Student: The target is 1,4-dihydroxy-2-naphthoyl-CoA hydrolase from Coriobacteriia.

Target sequence: MTPVQLTEEEIANHSYTTPDGTIVPMLKGFSQELGIQFVSASSEGAEARMPITDKIRQPFGFVHGGATLALLETVGSQAAACTIDLSVERVFGIRMDVRHKKSGKEGWVHGVARLSHEKGPHQYWEVTAYDDEGDVMSEGIFETKRVTLAYLAEKEARRQAEKAAESAGE

Starting minibinder: SSRAELEQLLSNNFFFVQILKSQIEIREKRIKKNGGKDSEKDKKTIKELKELIKEVLQIIEAIEARLRQ

The two are predicted to dock like this:
């Protein structure tokens, strides 16, 4: 059996396709632009850190609360991705309910997600952001939802049928 | 910069390894739950994921070597 190797294109696109057609994405885009670095990820939770750079500061020089939320969404979403079979399912962020308690000016923001509980396809992640001294900056609950690829395909087919009906009714 | 880009790439590849490990764990738990029945597809995928992890670890080593220059 021939060993699996990443192509130049797969490395550049930050994804891998298994022989059975499953796409396993790597991180790219927004989290990369924020400089988010992962520490760990598993089905029980994830940890990452984000450097405090000038691009994420609010006008008075503190970390923008929205950047902290982006870190927490990232860690929660990646922990959720570890809970599903990527050949048949996806996860989406549904709701972020977070209280900002303290901000920071220098160093790193450390984000942690831990699974609290599940209800059907919904997962509830306790998310917390810490400063370099270990003080809580922000904390709350991030909700994700698991959906099947079959459902997503059915929803897309319905949307295309609706667009076709609208055009025909002209 | 080039150094910052390499550090980010290193971090992303470490994270990618964690995602691959999760895909192995899910399939191993499924095989155990089913007592090994109808497991050939999962066993094949686990083997492929383990090989991919080995390749990503080599990429990580290459990135680490570049960062030491």
């Amino acid at each position: 059996m021939t060993p699996v190797q990443l192509t130049e294109e797969e490395i550049a696109n930050h994804s891998y396709t298994t022989p059975d057609g499953t796409i396993v994405p790597m991180l790219k885009g927004f989290s990369q632009e924020l400089g988010i670095q992962f520490v760990s990820a598993s089905s029980e939770g994830a940890e990452a850190r984000m450097p405090i750079t000038d691009k994420i500061r609010q006008p008075f020089g503190f970390v923008h609360g929205g950047a902290t939320l982006a870190l927490l969404e990232t860690v929660g979403s990646q922990a959720a991705a570890c809970t599903i079979d990527l050949s048949v399912e996806r996860v989406f962020g549904i709701r972020m309910d977070v209280r900002h308690k303290k901000s920071g000016k220098e160093g790193w923001v450390h984000g942690v997600a831990r699974l609290s509980h599940e209800k059907g396809p919904h997962q509830y992640w306790e998310v917390t952001a810490y400063d370099d001294e270990g003080d809580v900056m922000s904390e709350g609950i991030f909700e994700t939802k698991r959906v099947t690829l079959a459902y997503l395909a059915e929803k897309e087919a319905r949307r295309q049928a609706e667009k076709a009906a609208e055009s025909a009714g002209e | 910069s080039s150094r910052a880009e390499l550090e980010q790439l290193l971090s992303n590849n470490f994270f990618f390894v964690q995602i691959l490990k999760s895909q192995i764990e899910i399939r191993e738990k499924r095989i155990k739950k089913n007592g090994g029945k109808d497991s050939e597809k999962d066993k094949k995928t686990i083997k492929e994921l383990k090989e991919l992890i080995k390749e990503v670890l080599q990429i990580i080593e290459a990135i680490e070597a570049r960062l030491r220059q």

Tutor: Every structure and binding effect we discuss is a computed prediction rather than a measurement.

Student: What does F15D do to the binder?

Tutor: The predicted effect is strongly negative. Phe15, in the binder's first helix, rests against target Leu27, Phe38, Ala41 and Gln78. Aspartate still meets Phe38 and hydrogen-bonds to Gln78, which binder Ile19 now also touches, but it loses Leu27 and Ala41. A small, charged group probably suits this largely hydrophobic patch poorly. The starting sequence remains the working design.

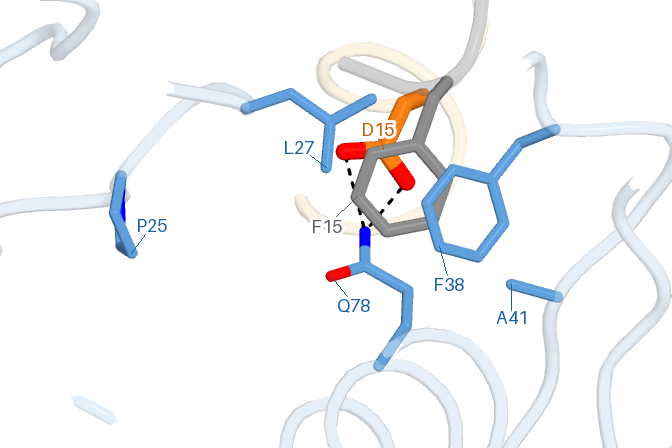
F15D near target Leu27, Phe38, Ala41 and Gln78, with the old side chain gray, the new one orange and target residues blue. The close-ups each come from a single predicted structure, whose polar contacts are dashed; the text follows the consensus of the predictions, so the two can differ.

Student: And F16L+Q23Y?

Tutor: This mutant badly underperforms in silico and is dropped. In the first helix, Phe16 touches target Tyr16 and Met26, while Gln23 hydrogen-bonds to the backbone of target Ile84 and Leu86. Tyrosine lacks the amide that makes those bonds, but the mutant cannot be placed reliably, and the two edits cannot be separated.

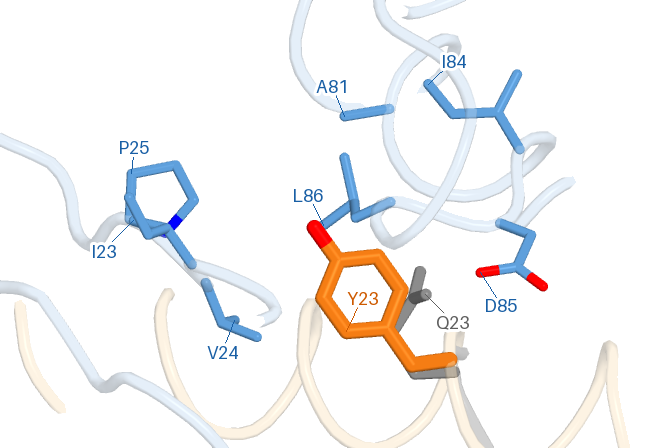
Q23Y, overlaid on the earlier design's pose, near target Ile84, Asp85 and Leu86.

Student: What about I26T+R27E?

Tutor: The modelled interface deteriorates sharply, so neither edit stays. Further along that helix, Ile26 lies against target Ile84 and Asp85, and Arg27 forms a salt bridge with Asp85. The mutant has no dependable placement. Threonine offers less hydrophobic surface and glutamate could repel Asp85, so either might be responsible.

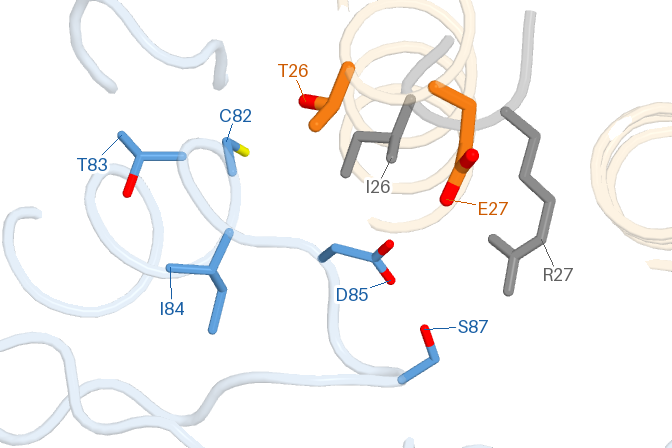
I26T+R27E beside target Ile84, Asp85 and Ser87.

Student: How does Q18N+Q23A fare?

Tutor: It is much less likely to bind, by the model, and is set aside. Binder Gln18 only grazes target Ala41, whereas alanine at 23 gives up the hydrogen bonds to the target's loop. That makes Q23A the likelier cause, though both edits are present and the mutant's position is uncertain.

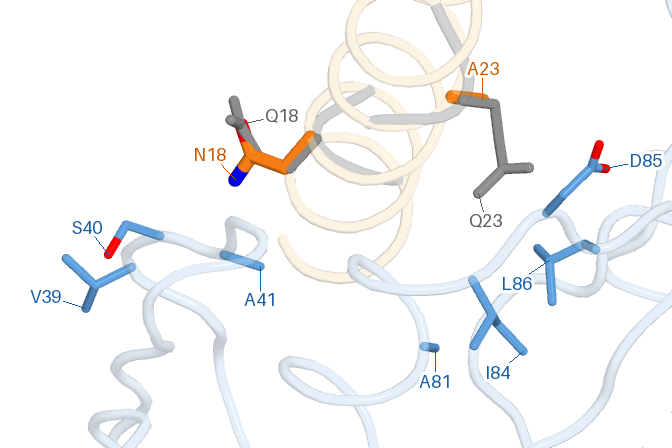
Q18N+Q23A, overlaid on the earlier design's pose, near target Ala41, Ile84 and Leu86.

Student: What happens with Q23F alone?

Tutor: The predicted effect is very negative, and Gln23 stays. No trustworthy arrangement of the complex emerges from this single edit. Phenylalanine might cover target Leu86, but it cannot hydrogen-bond as glutamine does, which suggests that the loop needs a polar partner for its backbone.

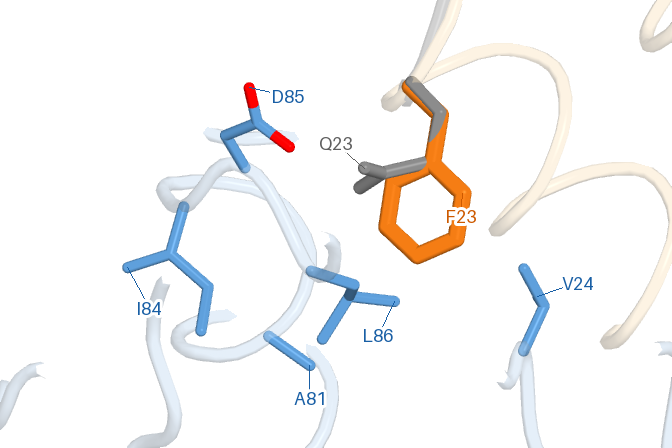
Q23F, overlaid on the earlier design's pose, beside target Ile84 and Leu86.

Student: And I19L?

Tutor: The modelled interface improves. Ile19, in the first helix, only brushes target Val24, Gln78, Cys82 and Leu86, while leucine settles against Val24, Ala81, Cys82 and Leu86. Binder Phe14 and Gln18 also gain contact with target Phe38, and binder Leu20 with Val24. Leucine branches farther from the backbone, which may fit this hydrophobic surface better. I19L joins the working design.

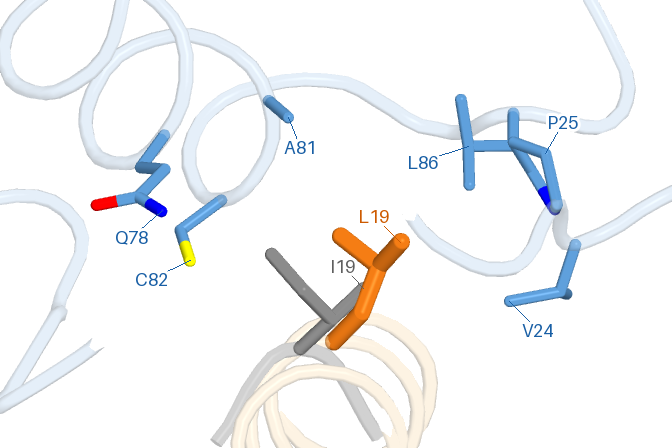
I19L among target Val24, Ala81, Cys82 and Leu86.

Student: What does Q23V do on that background?

Tutor: It underperforms in silico by a wide margin and is discarded. The model cannot settle on where this mutant sits. Valine is short and nonpolar, so it presumably leaves the backbone of target Ile84 and Leu86 without the partner Gln23 supplies.

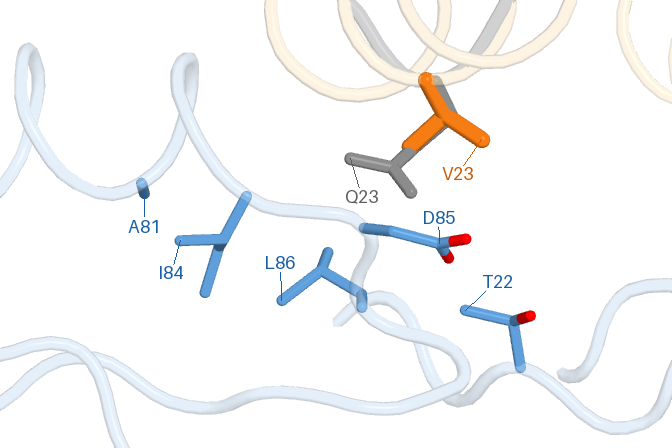
Q23V, overlaid on the earlier design's pose, near target Ile84 and Leu86.

Student: How about Q23K+R66H?

Tutor: This pair is far less likely to bind, by the model, and is not kept. Its placement is unreliable too. Arg66, in the binder's second helix, has no stable target contact at this stage, so suspicion falls on Q23K. Lysine can donate hydrogen bonds, but its charged tip may not reproduce the geometry of glutamine's amide.

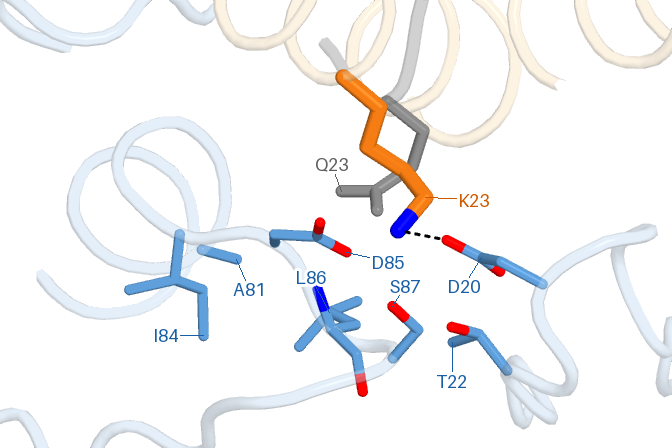
Q23K near target Ile84, Asp85 and Leu86.

Student: What comes of N12Q+K43R?

Tutor: The mutant strongly outperforms the working design in silico and replaces it. Asn12, in the first helix, touches target Leu27 and hydrogen-bonds to its backbone; the longer glutamine lies against Met26 and Phe38 instead. Position 43, in the second helix, makes no lasting target contact with either side chain.

Elsewhere, binder Gln8 reaches target Gly35, Asn13 hydrogen-bonds to target Tyr16, and Thr45 meets target Pro19. Binder Phe15 leaves target Leu27, and Leu19 and Leu20 leave target Val24. This looks like a resettling of the interface, plausibly from N12Q, but neither edit is tested alone.

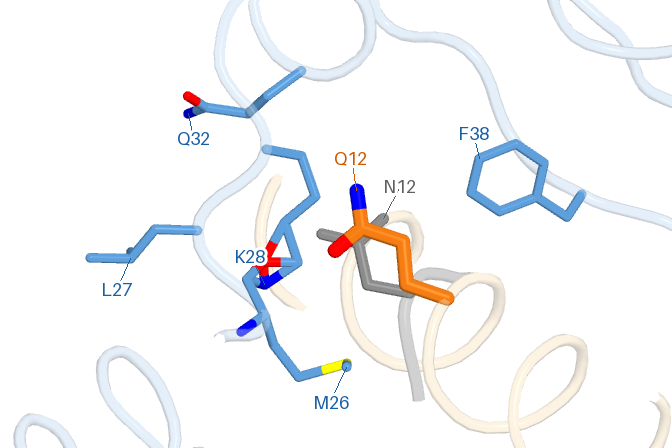
N12Q near target Met26, Leu27 and Phe38.

Student: What about F16V+R66H?

Tutor: The predicted effect is neutral, so the working design stands. Valine keeps the phenylalanine's contacts with target Tyr16, Val24 and Met26. Arg66 by now hydrogen-bonds to the backbone of target Leu6 and forms a salt bridge with Glu8; histidine keeps the hydrogen bond and touches Thr7 and Glu8, without the bridge.

Binder Leu6, Leu9 and Leu19 gain contacts with target Glu8, Ala12 and Pro25, respectively. Binder Leu9 loses target Ile11, Arg27 its bond to target Ser87, and Thr45 its contact with target Pro19. These shifts may simply balance out.

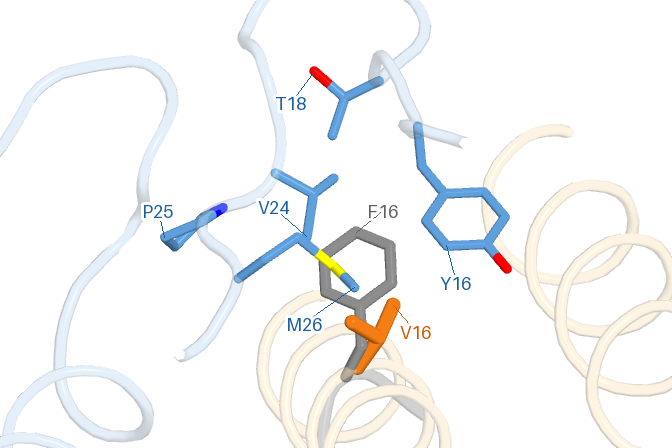
F16V beside target Tyr16, Val24 and Met26.

Student: And E48M?

Tutor: The modelled interface holds about level, and the edit is not adopted. Glu48, in the second helix, leans on target Pro19, as does methionine. That contact probably depends little on charge.

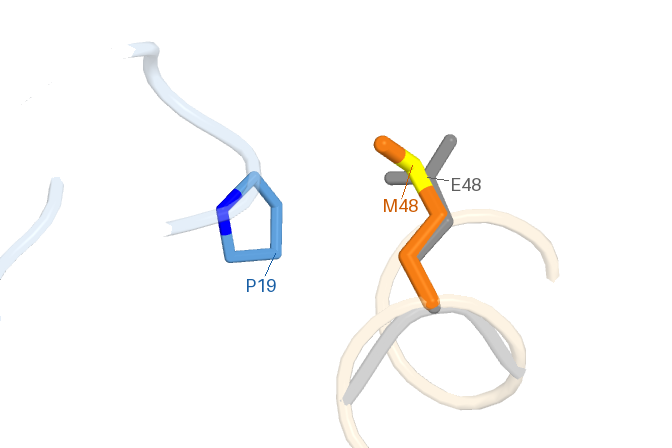
E48M next to target Pro19.

Student: What does E7V change?

Tutor: The mutant is about as likely to bind, by the model, so Glu7 stays. Early in the first helix, glutamate just skims target Gln37. Valine makes firmer contact there, but that brings no evident benefit.

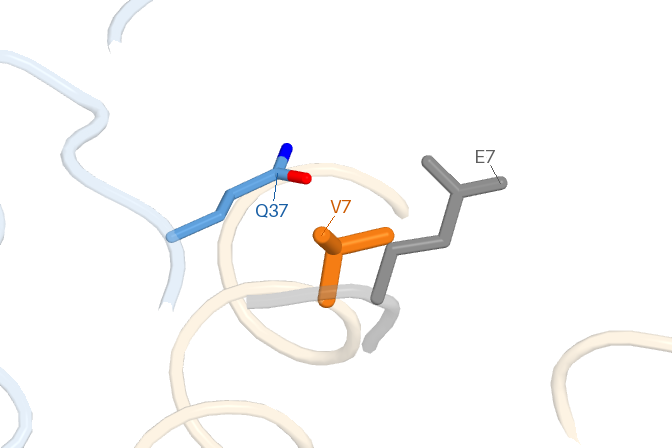
E7V next to target Gln37.

Student: How does I26D do?

Tutor: The modelled interface deteriorates severely, and Ile26 is retained. The mutant has no reliable position on the target. Aspartate removes hydrophobic surface from beside target Ile84 and could place a negative charge near Asp85. Threonine at 26 also appears in a poorly performing mutant, so lost hydrophobic contact may be the common cause.

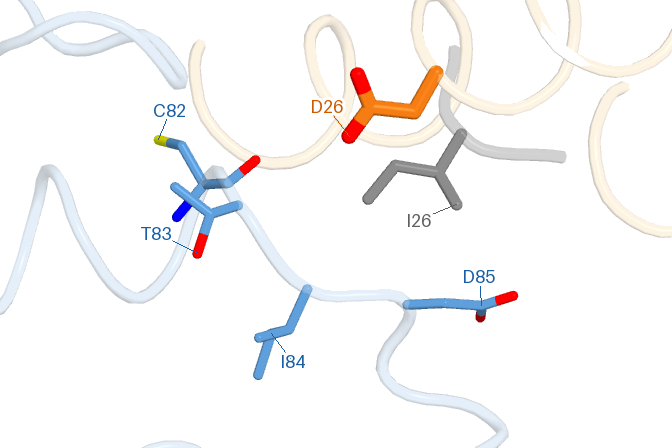
I26D beside target Ile84 and Asp85.

Student: And E55R?

Tutor: It performs much the same in silico and is not carried forward. Glu55, in the second helix, touches target Tyr16, while arginine finds no consistent partner. The contact seems dispensable, perhaps because other binder residues also surround that ring.

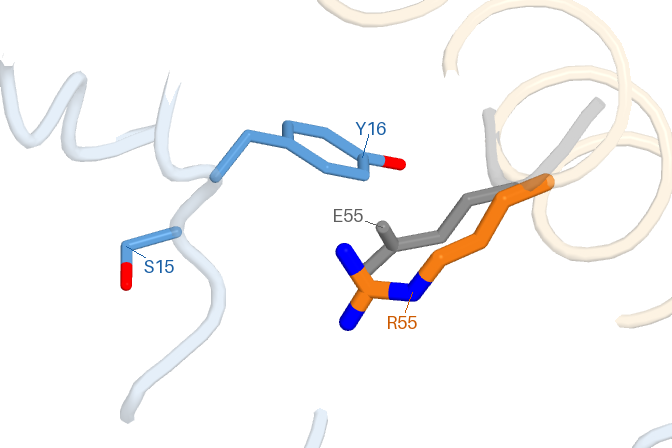
E55R near target Ser15 and Tyr16.

Student: What about F16L+Q18A?

Tutor: The predicted effect is negligible, leaving the working design unchanged. Leucine keeps target Tyr16 but loses Val24 and Met26, while alanine touches target Phe38 in place of the glutamine's faint contact with Ala41. The edits could offset each other, but this tolerance supports the idea that position 23 drives the earlier losses with F16L+Q23Y and Q18N+Q23A, albeit on a different background.

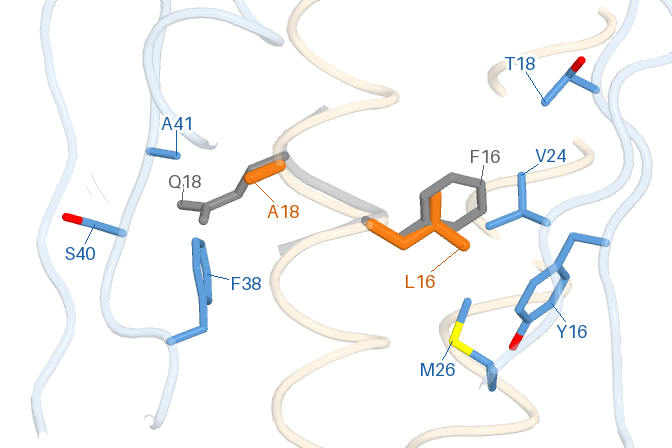
F16L+Q18A near target Tyr16, Val24, Met26, Phe38 and Ala41.

Student: What does R66K do?

Tutor: The modelled interface is essentially as good as before, and Arg66 stays. Lysine keeps the hydrogen bond to the backbone of target Leu6 and touches Thr7, Glu8 and Ile11, while binder Leu9 gains target Ala12. As with histidine, the salt bridge to Glu8 disappears, so it seems optional.

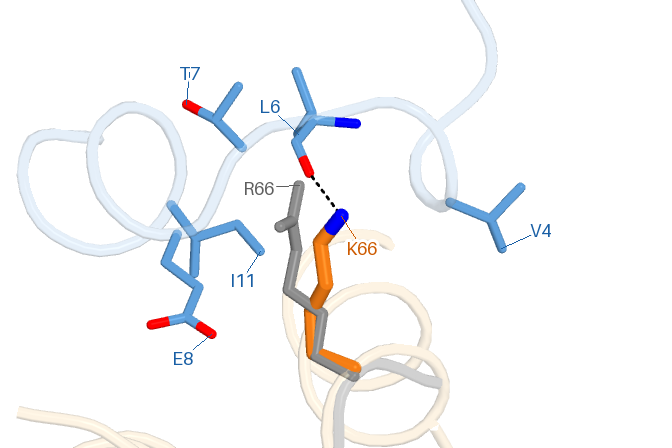
R66K near target Leu6, Thr7, Glu8 and Ile11.

Student: Which design is best overall?

Tutor: The one carrying N12Q+I19L+K43R. It far outperforms the start in silico, and its interface is predicted with confidence.

Final sequence: SSRAELEQLLSQNFFFVQLLKSQIEIREKRIKKNGGKDSEKDRKTIKELKELIKEVLQIIEAIEARLRQ

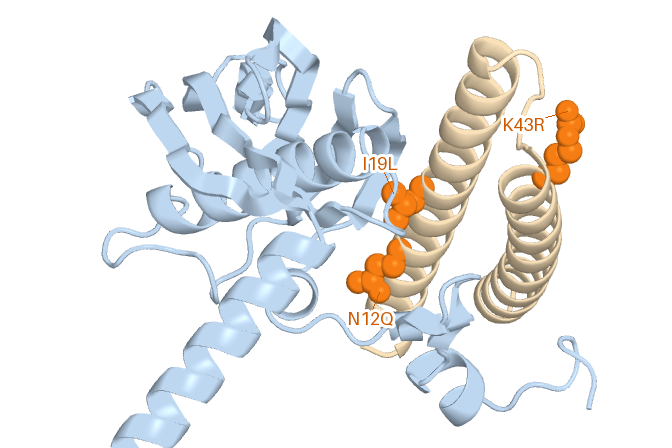
The final complex, with the target pale blue, the binder pale orange and side chains that differ from the start as orange spheres.

Student: So what does this target want from a binder?

Tutor: The predictions favor a first helix that combines hydrophobic fit with well-placed hydrogen bonds. They favor binder Phe15 against target Phe38, Ala41 and Gln78, and Leu19 against Ala81, Cys82 and Leu86. Gln12, beside target Met26 and Phe38, is favored in company with Arg43.

At the target's loop from Ile84 to Ser87, they favor glutamine at binder position 23 for backbone hydrogen bonds and hydrophobic isoleucine at 26. Arg27 and Arg30 pair with target Asp85, though neither is tested alone. Binder Gln8 and Ser11 add backbone hydrogen bonds around target Gln32, Ile36 and Phe38, and the second helix lies along target Ile11, Tyr16 and Pro19.

Binder positions 7, 16, 18, 48, 55 and 66 look more forgiving, with smaller hydrophobic side chains tolerated at 16. The predictions argue for avoiding aspartate at 15 or 26, any replacement tried for Gln23 and, less certainly, an acidic residue at 27 facing target Asp85.